A tyrosine on a helix, with hydrophobic strand residues and several lysines nearby, marked the site on our target, a nuclear transport factor 2 family protein from Flavobacterium.

The target sequence, possibly a single domain, was: MKNIIIVFVLLTSAISTAQDKYPQSQKELKEKIIALDSKAFEMYNTCNLEQFSTFFTEDLEFYHDKAGYSKGLDKLIESMRNYICNDLNKKVLRKPLTNTFKVYPLEGYGAILTGEHEFYMVENNSEKKTGTAKFTHVWLLIDGTWKMSRILSYDHKATE

The starting nanobody, numbered sequentially rather than by an antibody scheme, was: QVQLQESGGGLVQAGGSLRLSCAASGRTNSIAAMGWFRQAPGKEREFVTAIVWPSGVTNYADSVKGRFTISRDNAKNTAYLQMNSLKPEDTAVYYCAGGNWYFLGNEDYYNYWGQGTQVTVSS

Every structure and binding outcome here was computed, and nothing was measured. Mutations were always in the nanobody, and the starting design served as the first lead.

We began in CDR3, with tyrosine 102 to leucine and phenylalanine 103 to glutamine. Tyr102 had hydrogen-bonded to the target's Tyr44 and rested against Ile84, Val92 and Phe119, while Phe103 lay across Phe119, Thr130 to Thr132 and His156 to Ala158. The pair was predicted to hinder binding. No reliable pose emerged, perhaps because both aromatic rings were gone.

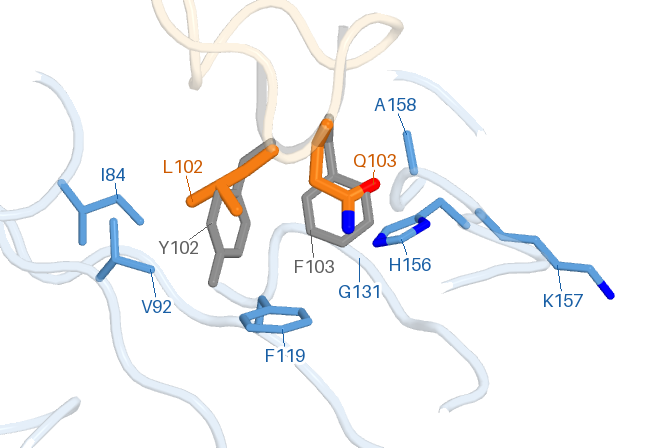
Tyrosine 102 to leucine and phenylalanine 103 to glutamine near the target's Ile84, Phe119 and His156, with old side chains gray, new ones orange and target residues blue. In every panel, a dashed line is a polar contact in that particular model; the text goes by what most predictions agree on, which may be fewer bonds.

Next came valine 52 to threonine and tryptophan 101 to phenylalanine. The valine had touched the target's Ala67, and the tryptophan Phe62, His64 and Ala67. The modelled interface was likely worse than the current lead's. The placement was uncertain; a smaller ring at 101 may have underfilled its space, though that mutation was not tested alone.

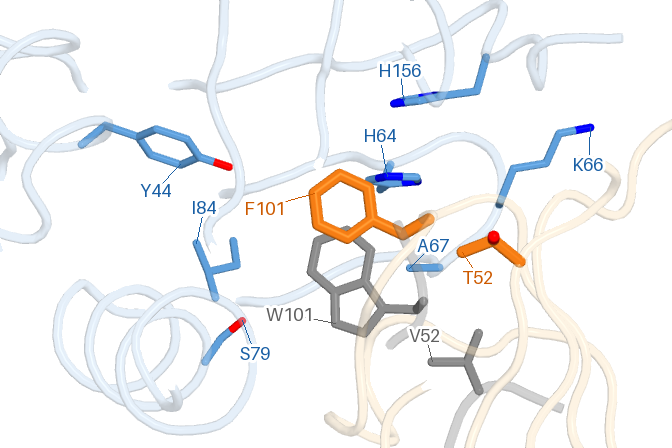
Valine 52 to threonine and tryptophan 101 to phenylalanine near the target's His64, Ala67 and Ser79.

Another candidate combined valine 57 to glutamate, beside the target's Ala67, with phenylalanine 103 to methionine, on the patch around Phe119 and His156. It was predicted to bind more loosely, and could not be placed with confidence. Either a charge at a nonpolar contact or the loss of a flat ring could have been responsible.

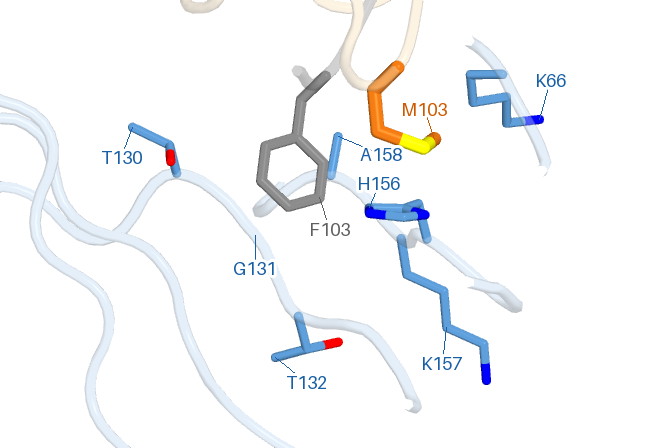
Phenylalanine 103 to methionine near the target's Thr130, His156 and Ala158.

Isoleucine 31 to serine was paired with asparagine 100 to aspartate. Ile31 had only grazed the target's Tyr83, whereas Asn100 leaned on it and hydrogen-bonded to its backbone. The prediction was that these mutations hindered binding. With no dependable pose the cause stayed open, although aspartate may sit poorly near backbone carbonyls.

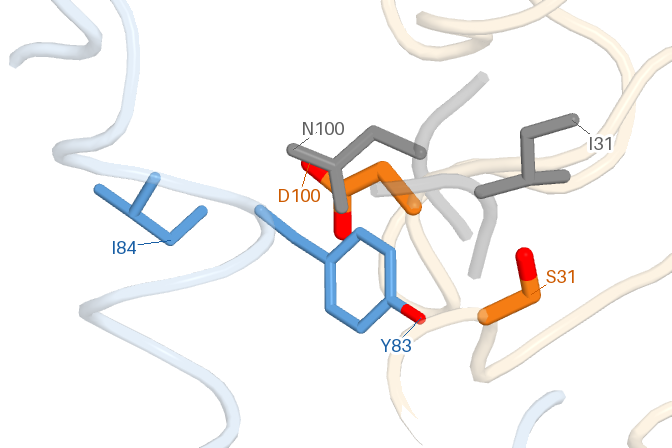
Isoleucine 31 to serine and asparagine 100 to aspartate by the target's Tyr83 and Ile84.

Then came alanine 32 to aspartate, against the target's Tyr83, with tyrosine 102 to phenylalanine, at the hydrogen bond to Tyr44. The computed interface was likely better, and this candidate became the current lead. Asp32 kept its contact with Tyr83 and added a hydrogen bond, while Phe102 gave up the bond to Tyr44 but stayed against Ile84 and Phe119. A carboxylate suits a tyrosine hydroxyl, and a plain ring suits hydrophobic neighbors, so either could have contributed.

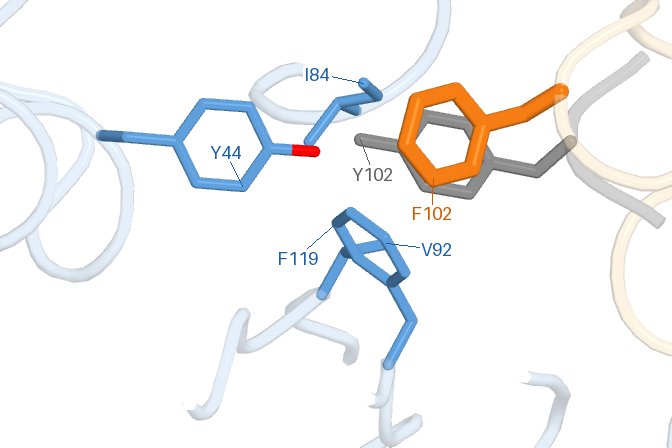
Tyrosine 102 to phenylalanine among the target's Tyr44, Ile84, Val92 and Phe119.

Tyrosine 109 to glutamate replaced a ring that covered the target's Val92, Met121 and Thr130 and hydrogen-bonded to that threonine. It made a far looser binder in the prediction. No trustworthy pose remained, plausibly because a flexible, charged side chain could not cover this largely nonpolar surface.

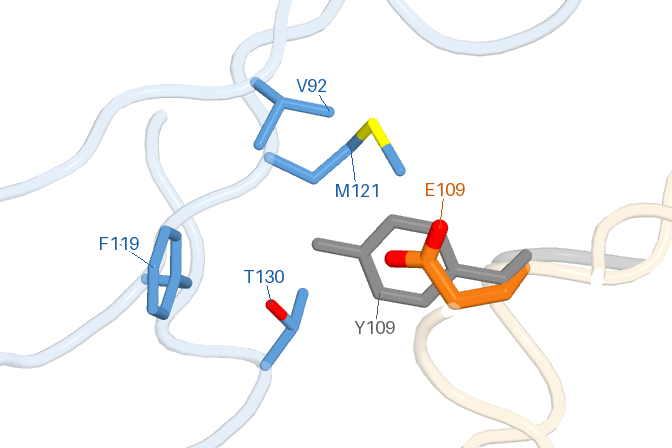
Tyrosine 109 to glutamate, laid onto the earlier pose, by the target's Val92, Met121 and Thr130.

Aspartate 32 to tyrosine and serine 55 to glycine altered two hydrogen-bonding residues, partnered with the target's Tyr83 and the Ala67 backbone respectively. Together they were predicted to hinder binding severely. The complex was poorly defined; added bulk at 32 or the missing hydroxyl at 55 might have been why.

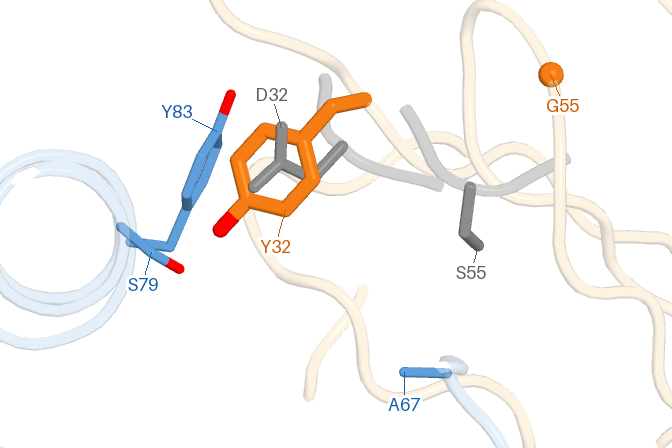
Aspartate 32 to tyrosine and serine 55 to glycine, laid onto the earlier pose, near the target's Ala67, Ser79 and Tyr83.

We then saw phenylalanine 103 to glycine with aspartate 108 to glutamate. Phe103 had spanned the target's Phe119 and His156 patch, and Asp108 had formed a salt bridge with Lys128 and a backbone hydrogen bond to Lys90. The modelled interface was likely far worse than the current lead's, with no settled pose. Since glutamate kept the charge, removing the ring seemed the likelier cause.

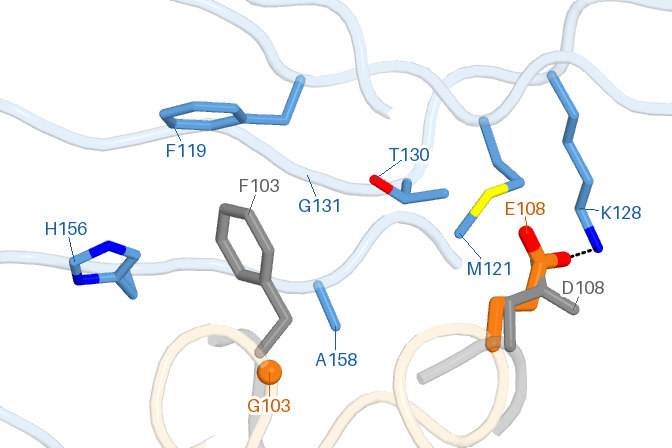
Phenylalanine 103 to glycine and aspartate 108 to glutamate near the target's Phe119, Lys128 and His156.

Serine 55 to tyrosine changed only the CDR2 residue bonded to the backbone of the target's Ala67. This candidate was expected to bind far more loosely. It had no convincing placement, suggesting that a large ring could not fit where a short hydroxyl side chain had approached the strand.

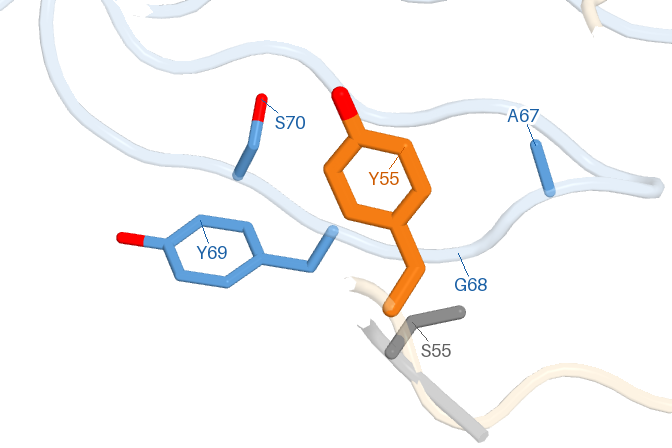
Serine 55 to tyrosine, laid onto the earlier pose, beside the target's Ala67 to Ser70.

Glycine 98 to leucine added a side chain at a CDR3 position with no lasting target contact. It was predicted to help binding greatly, and this candidate became the current lead. Leu98 settled against the target's Tyr83, which the nanobody's Asn100 no longer leaned on. In CDR1, Thr28 gained a hydrogen bond to the target's Asn82, and Ser30 reached Glu78 and Ser79. The leucine probably gave the tyrosine ring a hydrophobic partner and helped seat the nanobody along the helix.

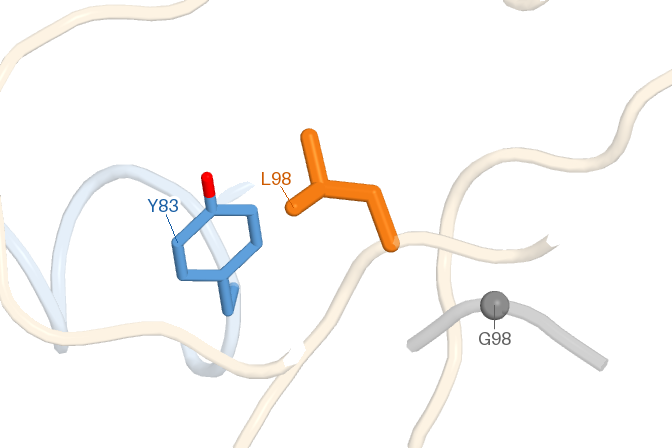
Glycine 98 to leucine next to the target's Tyr83.

Valine 52 to threonine returned, now with asparagine 100 to glycine. Val52 had rested on the target's Ala67, and Asn100 by then on Ile84. The predicted interface was likely better, making this the current lead. Thr52 kept its contact and added a hydrogen bond to the Ala67 backbone, while Gly100 merely brushed Tyr83. The nanobody's Ser55 shifted its bond to the target's Tyr69 backbone, Trp101 gained a backbone bond to His64, and Phe102 met Tyr44. Threonine offers valine's shape plus a hydroxyl, and glycine may have let CDR3 relax, but their effects were not separated.

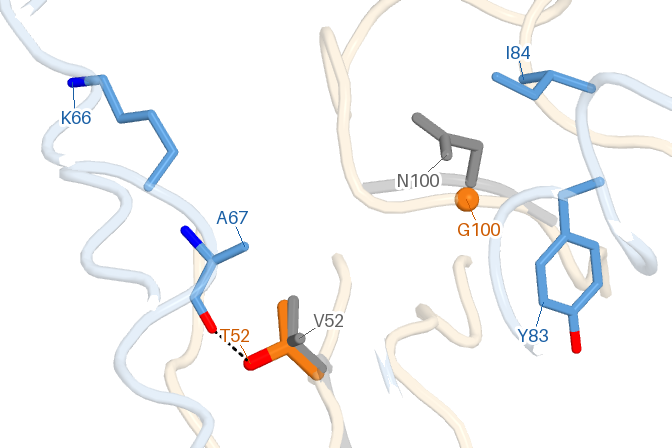
Valine 52 to threonine and asparagine 100 to glycine near the target's Ala67, Tyr83 and Ile84.

Phenylalanine 103 to lysine changed the ring lying on the target's Phe119, Thr130, Gly131 and His156 to Ala158. The modelled result was a far looser binder. Lys103 scarcely reached Thr130 and Ala158, and neighboring Phe102 lost the target's Tyr44. This single mutation suggested that the patch needed a broad, nonpolar face, consistent with the other replacements at 103.

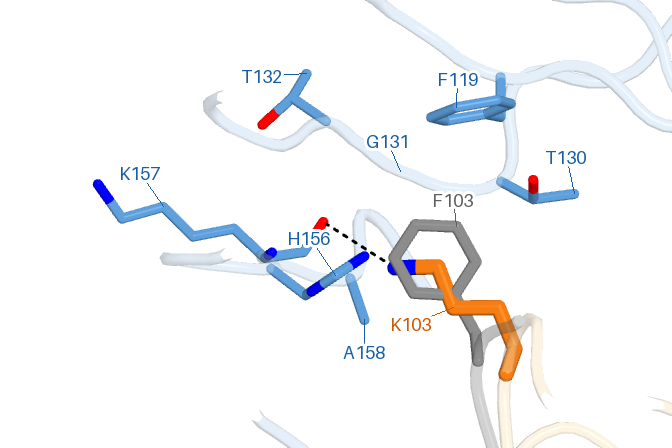
Phenylalanine 103 to lysine by the target's Phe119, Thr130, His156 and Ala158.

Proline 54 to valine came with tyrosine 109 to phenylalanine. The proline had sat against the target's Ser70, and the tyrosine had bonded to Thr130. The pair was predicted to hinder binding substantially. Phe109 kept the ring contacts but lacked the hydrogen bond, Val54 only skimmed the target's Tyr69 and Lys75, and bonds to His64 and Lys66 disappeared. The lost hydroxyl, a less rigid CDR2, or both may have mattered.

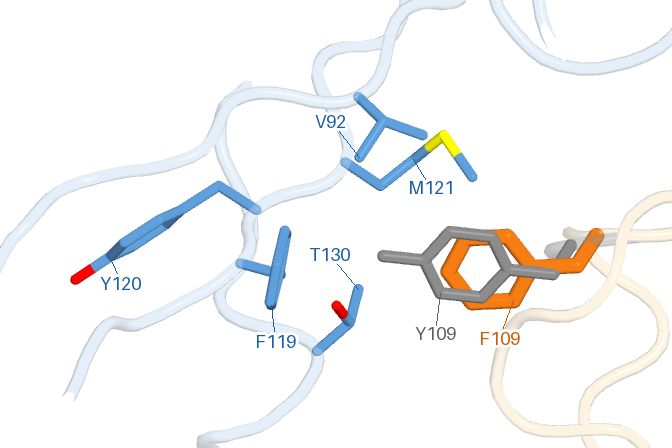
Tyrosine 109 to phenylalanine against the target's Val92, Met121 and Thr130.

Aspartate 32 to leucine and asparagine 59 to methionine replaced residues bonded to the target's Tyr83 and Lys66 backbone respectively. The computed interface was likely worse than the current lead's. Leu32 still touched Tyr83, but Met59 found no steady partner. Nonpolar side chains apparently could not make up for the lost hydrogen bonds.

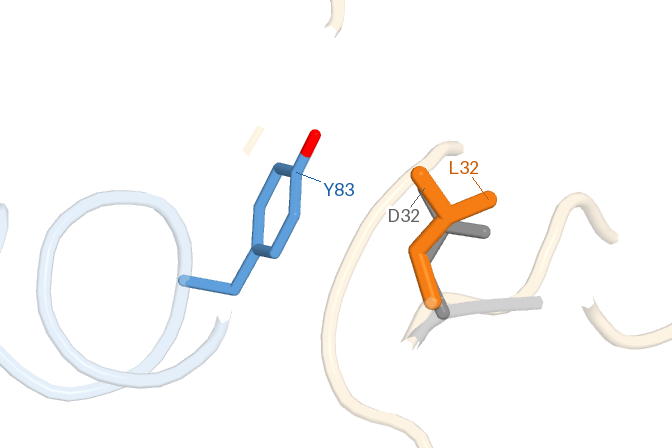
Aspartate 32 to leucine beside the target's Tyr83.

Asparagine 29 to aspartate changed a CDR1 residue in faint contact with the target's Lys75 and Glu78. It was predicted to make a looser binder. Asp29 made no stable contact, and although Asp32 gained a bond to the target's Ser79, Thr28 lost Asn82 and Ser30 lost its packing on Glu78 and Ser79. Repulsion from Glu78 may have shifted the loop.

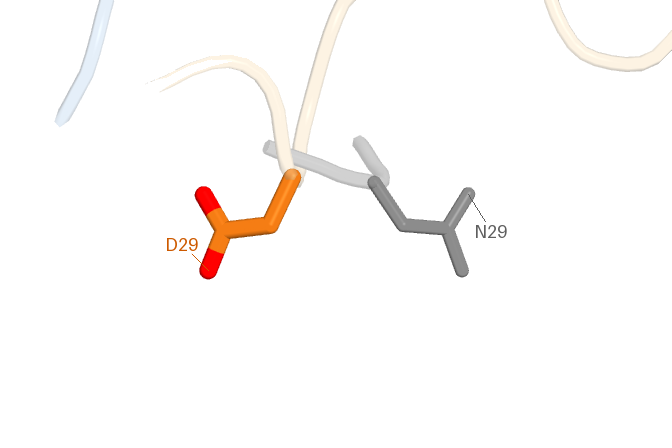
Asparagine 29 to aspartate, with the old binder laid onto the new pose and no target residue close enough to draw.

The best design overall carried Asp32, Thr52, Leu98, Gly100 and Phe102. Its interface was confidently modelled, and its predicted binding was far better than at the start.

Its sequence was: QVQLQESGGGLVQAGGSLRLSCAASGRTNSIDAMGWFRQAPGKEREFVTAITWPSGVTNYADSVKGRFTISRDNAKNTAYLQMNSLKPEDTAVYYCALGGWFFLGNEDYYNYWGQGTQVTVSS

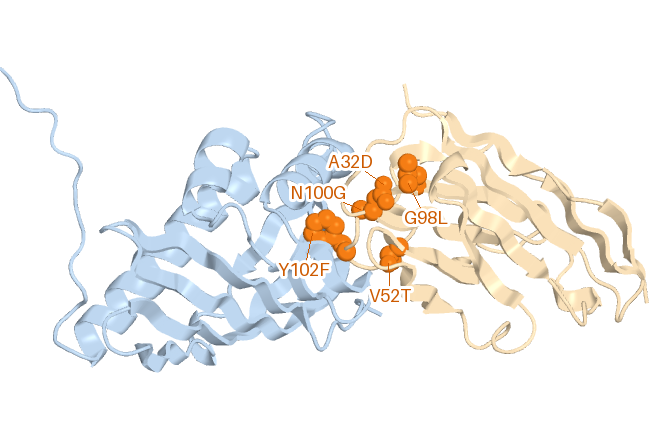
The final complex, with the target pale blue, the nanobody pale orange and side chains that differ from the start as orange spheres.

So what did this target want? The predictions favored surrounding its Tyr83 with a leucine at nanobody position 98 and a short hydrogen-bond acceptor at 32, with glycine tolerated at 100. They favored aromatics in CDR3: Trp101 against the target's Phe62 and His64, Phe102 against Ile84 and Phe119, Phe103 across Phe119 and His156, and Tyr109 over Val92 and Met121, bonded to Thr130. Compact polar residues at 52, 55 and 59 suited the target's backbone from Lys66 to Tyr69, and Asp108 complemented its Lys128. The clearest things to avoid, by these predictions, were charge in place of the rings at 103 or 109, bulk at 55, and an acidic residue at 29, near the target's Glu78.